# Redesigning an antibody against the copper chaperone CopZ

Our target was CopZ, a small protein that ferries copper inside cells.

Its sequence: MQVFNVQGMSCGHCVKAITQALQAKDPAASVRIDLAAKEVGVESTLTVDQVIAAISEEGYDVKVA

The site spanned a helix, neighbouring strands and their loops. Our binder was an antibody Fv.

Its starting sequence: VH: QVQLVQSGAEVKKPGSSVKVSCKASGGSLSDFGISWVRQAPGQGLEWMGWIKPIIDVANYAQKFQGRVIITADESSNTAYMELNSLKSEDTAVYYCAKNPFLEEDGDRYEVSSYLDIWGQGTMVTVSS VL: DIVLTQTPLSLPVSLGDQASISCRSSQSLLDIFGVYRLHWYLQKPGQSPKLLIYKASNRASGVPDRFSGSGSGTDFTLKISRVEAEDLGVYFCSQSTSPLSYTFGAGTKLELK

The two are predicted to dock like this:
């Protein structure tokens, strides 16, 4: 599992946008998001850089946790 | 509140195709996914694949790859399952079922995979 | 592929009995987030399946508390504390640890003696 710290997530819309962006690139991606911890957990075929790019393209600051 | 209503029963010949519709009401296909599950007479349940219309992605069980096509038309709020090259062993009731997009538990969210709302089923009979 | 083995395949009961249905998986159903993606469905005669229990132990909306799910790893159980006539039908367990690995057990028919 890859875990990322993501700033700027404040509501369910953010969760939906991030999840959709990841699943568009890997339809089998498993995603978990914790708004309080500002964490996104991803299990997929995507590389770390691909995950960061997908989340960044949605307008969030993201780094490896 | 979401309801799924499927098209009527069909009788098909071997080698032909069938396309079953699944119309949603009480909710939009942009908010959830649709899985297709079949049940042969007297048999158990067999998952065929799903579609997530909002991202225009479909995924298929390996057994059905190359024979099944799952699509959606958001303007009519309807999903479709087409099964090609029909054989007698494809005789079954075909169900559509809703996958919630996300499951919420406080501040935690995760991708959902269970099927919470099911259509009434469509009997497809393949006979020579 | 993950295989789910349900036992028994047929469970004759009297109304008011306790009932217990087992689902065993060929491999652990614990996902990387610590969740058991094992679900239970009830198909009443002539009806579509309905979700009963999700993620091993959570009752779906409107499901009476006489239904309970438990288990971990590879072994899961559905219990009915007092069987009512409306509970008769076929119970299926299902796993969804991967979008490409959805499977169902063969079903357990709960029927009157």

Structures and binding changes alike came from computation, not measurement. HC and LC mark the antibody's heavy and light chain residues, numbered sequentially along each chain; unprefixed residues belong to CopZ.

Initially, HC CDR-H2 lay against Q20, Q23, A24 and P27, CDR-H3 ran along V31 to L35, and LC F33 covered a patch around M1 and R32.

## 1. HC F101->L + HC D107->N + HC R108->T + LC S98->N

This variant was expected to bind far more tightly than the starting design, and became the running best. HC L101 gave up the phenylalanine's contacts with K16, T19 and Q20, while HC N107 preserved the backbone hydrogen bond to L35. HC T108 traded a salt bridge with D34 for contact with R32, and LC N98 made no lasting contact. Elsewhere, HC K52 gained a hydrogen bond to the P27 backbone. Removing an arginine near R32 may have eased repulsion, but no mutation could be credited alone.

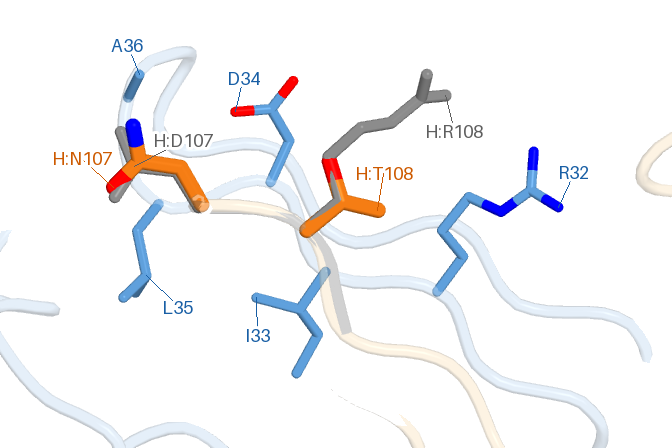
HC D107->N and HC R108->T beside R32 to A36, with old side chains gray, new ones orange and target residues blue. These views use one predicted model apiece and draw its polar contacts as dashes; the text counts only contacts that most of the models share.

## 2. HC D31->I + HC I54->L

Against the running best, this pair was predicted to make a poorer binder. HC L54 still rested on Q20, but HC I31 could not replace the aspartate's salt bridge with K16, the likelier cost.

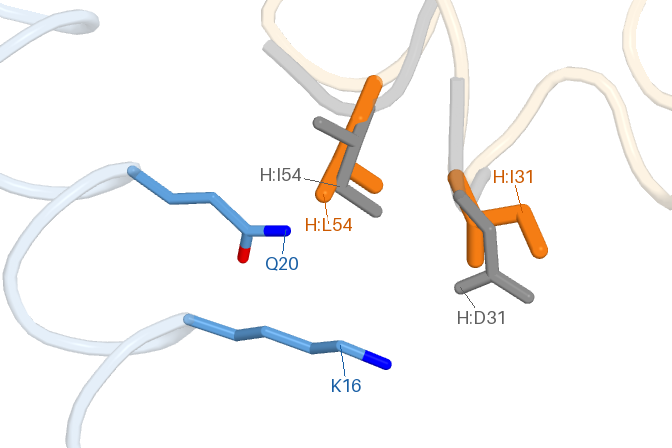
HC I54->L and HC D31->I with K16 and Q20.

## 3. HC I55->W

With this mutation, the modelled antibody bound much less strongly. Tryptophan added Q20 to the isoleucine's contacts with Q23 and A24. However, HC I54 lost Q20, and HC E110 lost its salt bridge to R32. The bulky ring probably disturbed the surrounding fit.

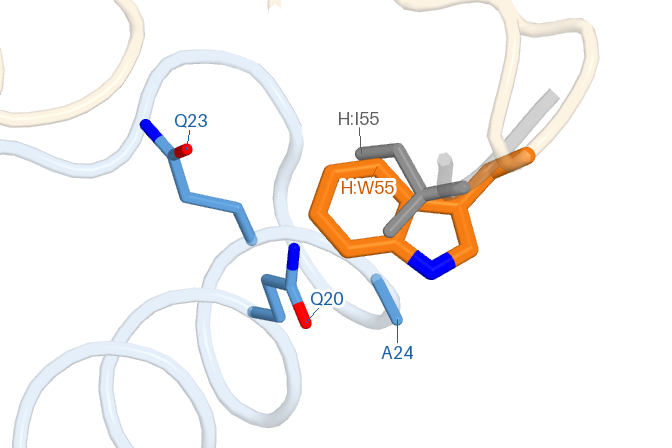
HC I55->W with Q20, Q23 and A24.

## 4. HC S30->T + HC Y109->R

So mutated, the binder was computed to engage CopZ far less readily. HC S30 had only grazed K16 and Q20, and threonine made no lasting contact. HC R109 retained V15 and the backbone bond to I33 but lost L35. A charged side chain probably suited this hydrophobic patch poorly.

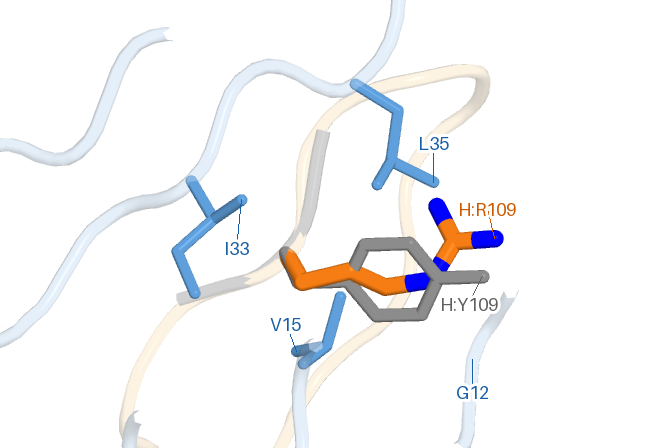
HC Y109->R with G12, V15, I33 and L35.

## 5. HC I54->D + LC L100->F

The predicted verdict for binding was impairment. HC D54 stayed against Q20 and added a hydrogen bond, while LC F100 touched A28 as leucine had. The contacts did not explain the decline, though stripping water from a carboxylate can cost more than a hydrogen bond repays.

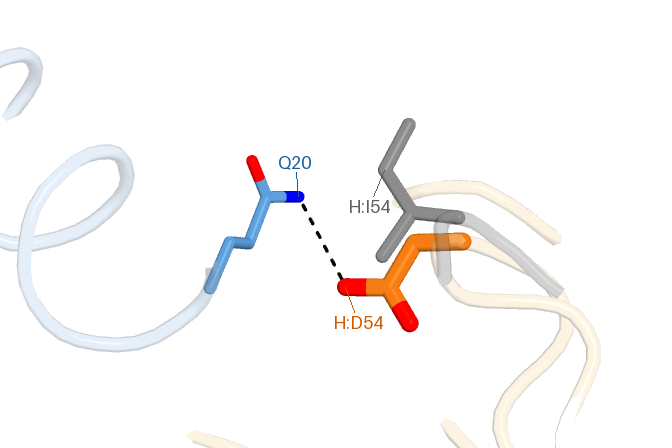
HC I54->D with Q20.

## 6. HC K52->L + HC V57->T

This design was expected to bind far less tightly than the running best. Both positions lost hold of P27: leucine could not donate the lysine's hydrogen bond, and threonine lacked the valine's contact. The antibody shifted, also separating HC D31 from K16, HC W50 from P27 and HC I54 from Q20. The P27 loop appeared to be an anchor.

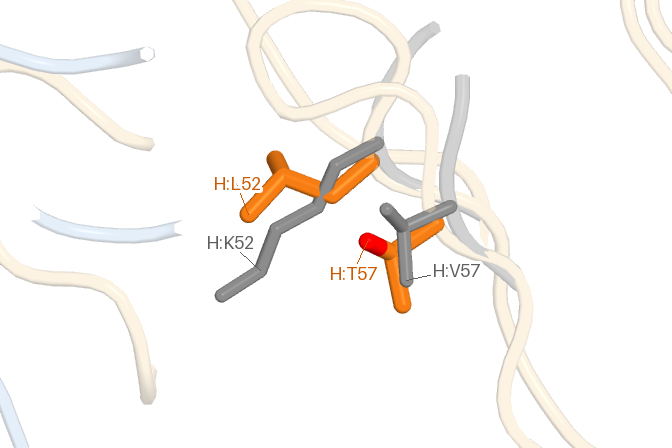
HC K52->L and HC V57->T, with the old binder laid onto the new pose and no target residue near enough to draw.

## 7. HC K52->L + LC F33->G

These mutations were predicted to leave a much poorer binder, and no reliable arrangement of the complex emerged. Besides removing the lysine's bond to P27, they deleted a ring that had covered M1, S30, V31, R32 and G41. Either loss could have mattered.

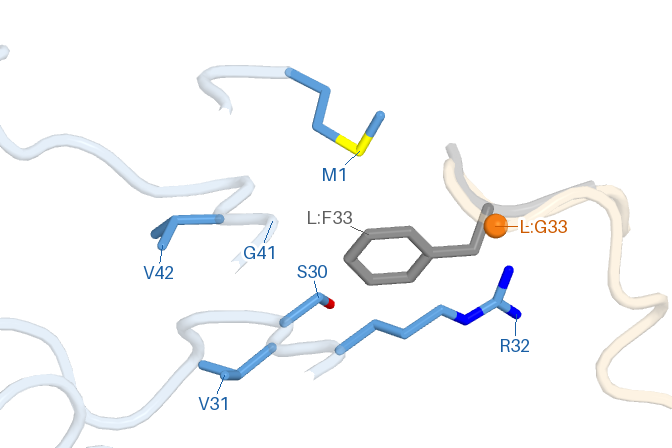
LC F33->G laid onto the earlier design's pose, with M1, S30 to R32, G41 and V42.

## 8. HC I55->V + HC Y109->L + HC E110->D + LC F33->V

Mutated this way, the antibody was modelled as binding far less strongly, with its placement uncertain. Every replacement shrank a contacting side chain: HC I55 on the helix, HC Y109 on V15 and L35, and HC E110 and LC F33 at R32. They may together have fallen short of the surface.

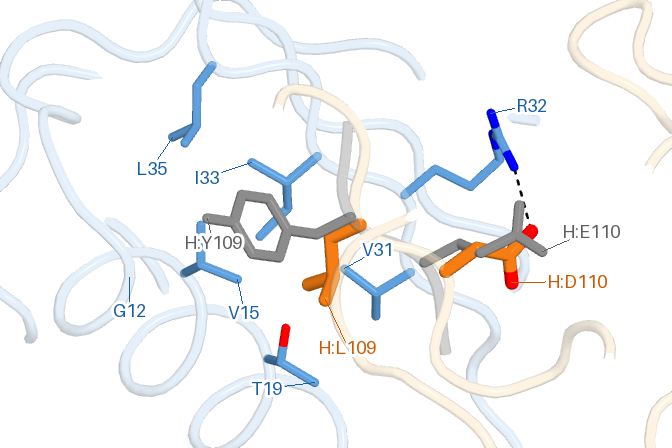
HC Y109->L and HC E110->D with target residues including V15, R32, I33 and L35.

## 9. LC I32->A

The binder was now predicted to engage CopZ more readily, and we carried this mutation forward. Alanine let go of M1 but still touched E43, and neighbouring LC F33 gained contact with V42. Trimming the branched isoleucine may have let that ring settle.

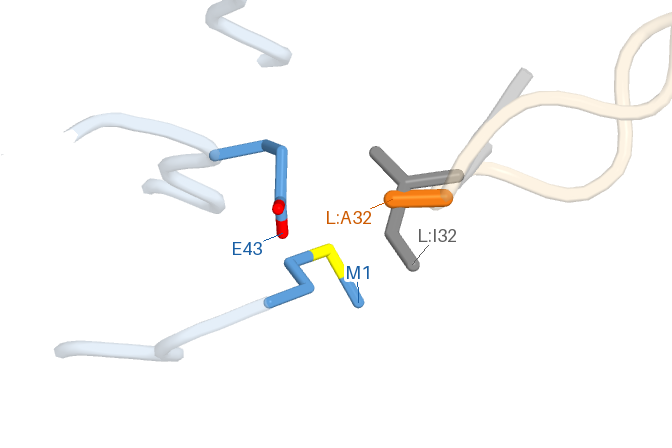
LC I32->A with M1 and E43.

## 10. HC K52->Q + HC Y109->M + HC V111->I + LC A32->W

The computed verdict was severe impairment. HC M109 additionally reached C11, and LC W32 spread over M1, R32, G41 and E43. But HC Q52 lost the bond to P27, and HC I111 left its backbone pairing with V31 for V15 and T19. The antibody shifted, gaining hydrogen bonds at HC N107 while losing contacts with K16, Q20 and Q23. The new contacts apparently could not compensate.

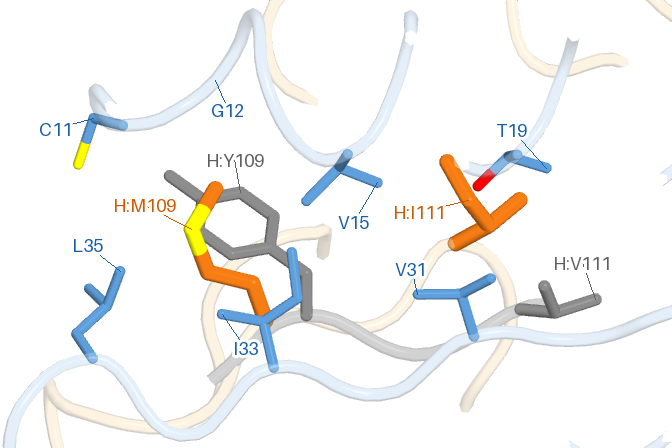
HC Y109->M and HC V111->I with target residues including C11, V15, T19, V31 and L35.

## 11. HC V111->I + LC A32->V + LC R37->K + LC T97->V

This variant was expected to bind less tightly than the running best. HC I111 kept the V31 backbone bond and added T19, Q23 and S30. LC K37 avoided the arginine's close approach to the similarly charged R32, and LC V97 made no lasting contact. LC V32 still touched E43, but LC F33 lost V42. Crowding was plausible, though the cause remained unclear.

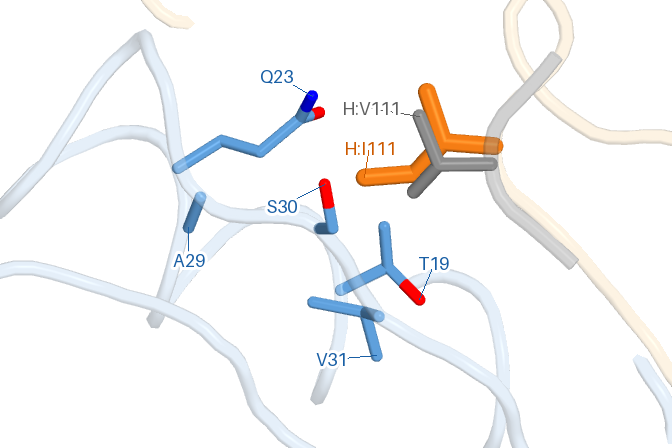
HC V111->I with T19, Q23 and A29 to V31.

## 12. HC T108->V + LC V35->H

Against the running best, this pair was predicted to give a better binder, and both mutations were kept. Swapping a hydroxyl for a methyl, HC V108 touched D34 as well as R32, and HC E110 also nestled against R32. LC H35, like the valine, only brushed R32. Closer packing along the strand may have outweighed LC F33 losing V42 and its backbone hydrogen bond to R32.

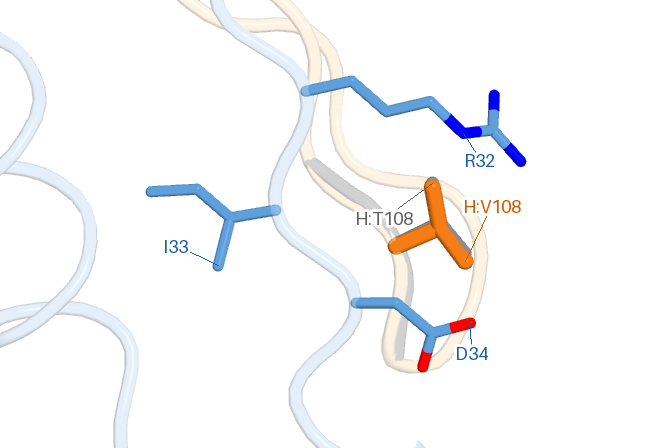
HC T108->V with R32, I33 and D34.

## 13. HC S30->R + HC K52->Y + HC L102->V + HC Y109->F

With these mutations, modelled binding was far weaker, and the complex could not be placed reliably. HC K52 had hydrogen-bonded to Q23 and P27, HC L102 and HC Y109 had covered V15, and HC S30 had been free. Replacing the lysine was one suspect among several.

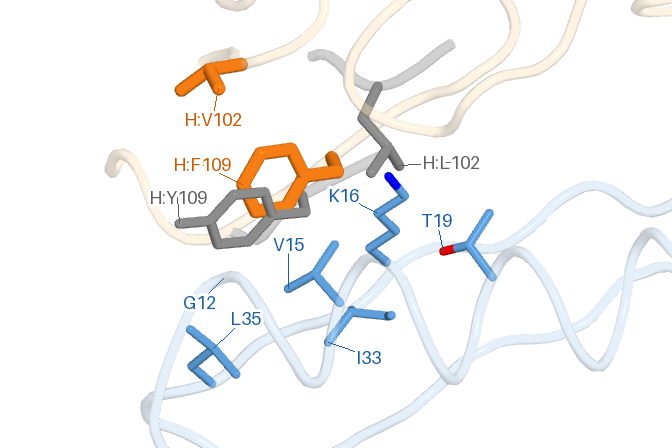
HC Y109->F and HC L102->V with target residues including V15, K16, T19 and L35.

## 14. HC Y109->W + LC A32->K

This binder was computed to engage CopZ about as before, so the running best stood. HC W109 preserved the tyrosine's contacts with V15, I33 and L35 and added G12. LC K32 touched E43 without forming a salt bridge. Both seemed tolerated, although opposing effects could have cancelled.

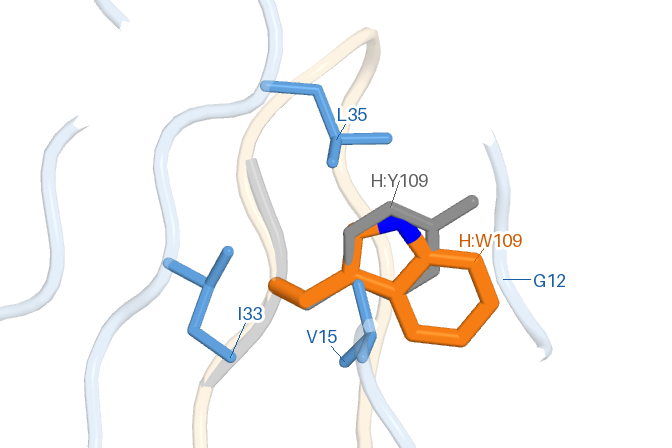
HC Y109->W with G12, V15, I33 and L35.

## 15. HC W50->K + HC I55->T

The predicted verdict was a large impairment. HC K50 lost the tryptophan's packing against P27, and HC T55 lost Q20, Q23 and A24. The antibody moved, breaking the HC K52 bond to P27. This region seemed to need nonpolar cover.

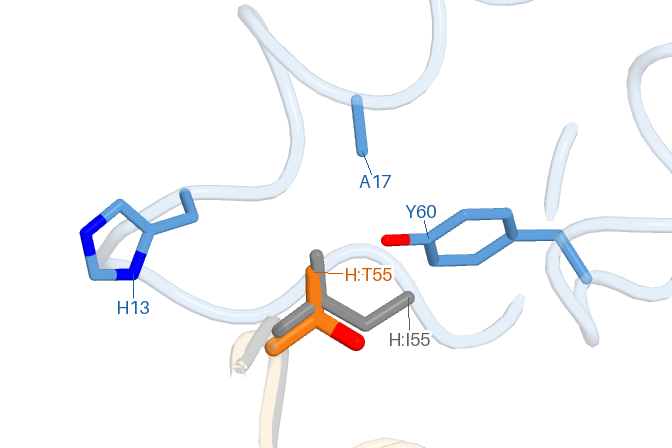
HC I55->T, with the old binder laid onto the new pose beside H13, A17 and Y60.

## 16. HC N107->D + HC E110->R + HC V111->G + LC L100->V

This design was expected to bind far less tightly, and yielded no dependable complex. HC R110 put a positive charge where glutamate had paired with R32, and flexible HC G111 removed the side chain that had lain on V31. Both looked more disruptive than restoring HC D107 near A36 or shortening LC L100 near A28.

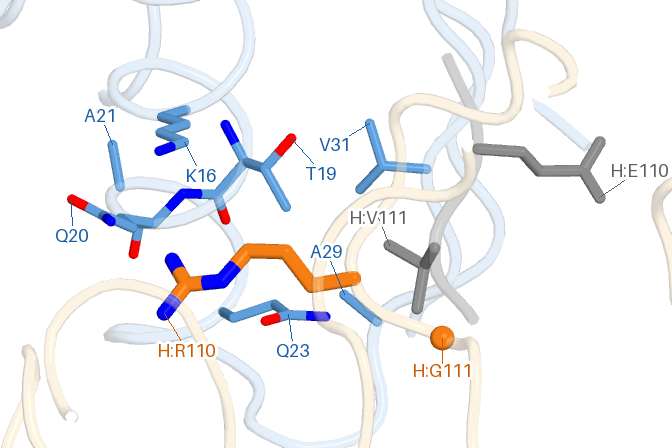
HC E110->R and HC V111->G laid onto the earlier design's pose, with target residues including T19, Q23 and V31.

## 17. HC L102->Y + HC N107->R

These mutations were predicted to leave a much poorer binder. HC Y102 lost V15, while HC R107 merely skimmed I33 to A36, without the backbone bond to L35. HC W50 also came off P27. The larger side chains may have unseated CDR-H3.

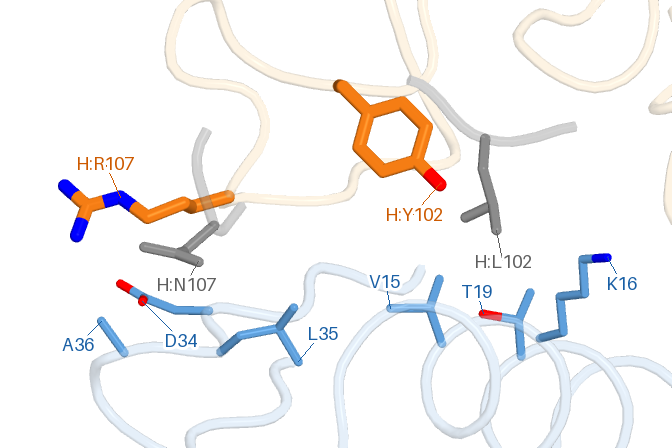
HC N107->R and HC L102->Y with V15, K16, T19 and D34 to A36.

## 18. HC Y109->L

With this mutation alone, the modelled antibody bound much less strongly. Leucine retained V15, L35 and the backbone bond to I33, so the contacts offered no explanation. Given the apparent tolerance of tryptophan, a broad aromatic ring may have filled the space better or supported the loop.

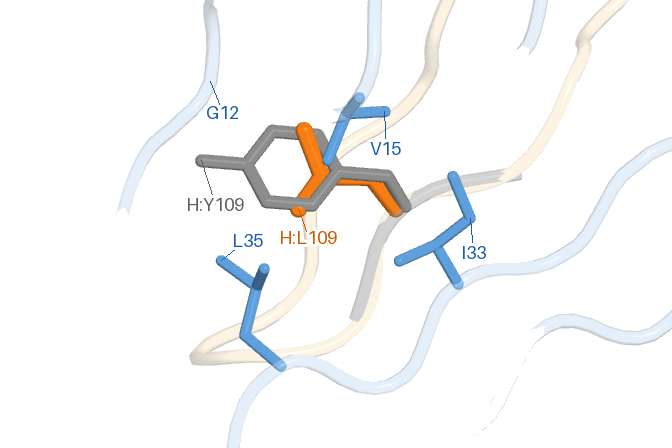
HC Y109->L with G12, V15, I33 and L35.

## What the predictions favored

Design 12 was the overall best, predicted to bind far better than the start. It carried HC F101->L + HC D107->N + HC R108->V + LC I32->A + LC V35->H + LC S98->N.

Its sequence: VH: QVQLVQSGAEVKKPGSSVKVSCKASGGSLSDFGISWVRQAPGQGLEWMGWIKPIIDVANYAQKFQGRVIITADESSNTAYMELNSLKSEDTAVYYCAKNPLLEEDGNVYEVSSYLDIWGQGTMVTVSS VL: DIVLTQTPLSLPVSLGDQASISCRSSQSLLDAFGHYRLHWYLQKPGQSPKLLIYKASNRASGVPDRFSGSGSGTDFTLKISRVEAEDLGVYFCSQSTNPLSYTFGAGTKLELK

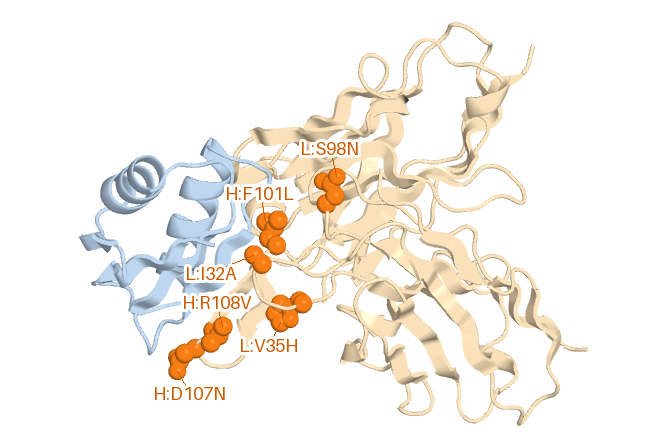
The final complex, with CopZ pale blue, the antibody pale orange and side chains differing from the start as orange spheres.

The predictions favored CDR-H3 pairing with the target's strand, through backbone bonds from HC N107, HC Y109 and HC V111 to L35, I33 and V31. Its preferred side chains were a compact valine at HC 108, a large aromatic at HC 109 and a glutamate at HC 110 facing R32, with HC L102 covering V15.

Along the helix and P27 loop, they favored acidic HC D31 opposite K16, the hydrogen-bond donor HC K52, and nonpolar HC W50, HC I54, HC I55 and HC V57. On the light chain, they favored aromatic LC F33, with alanine rather than isoleucine beside it at LC 32.

The clearest things to avoid were tryptophan at HC 55 and leucine at HC 109. Every design that replaced HC K52 or shrank LC F33 also fared far worse, though always alongside other mutations. Extra contacts alone did not ensure better predicted binding.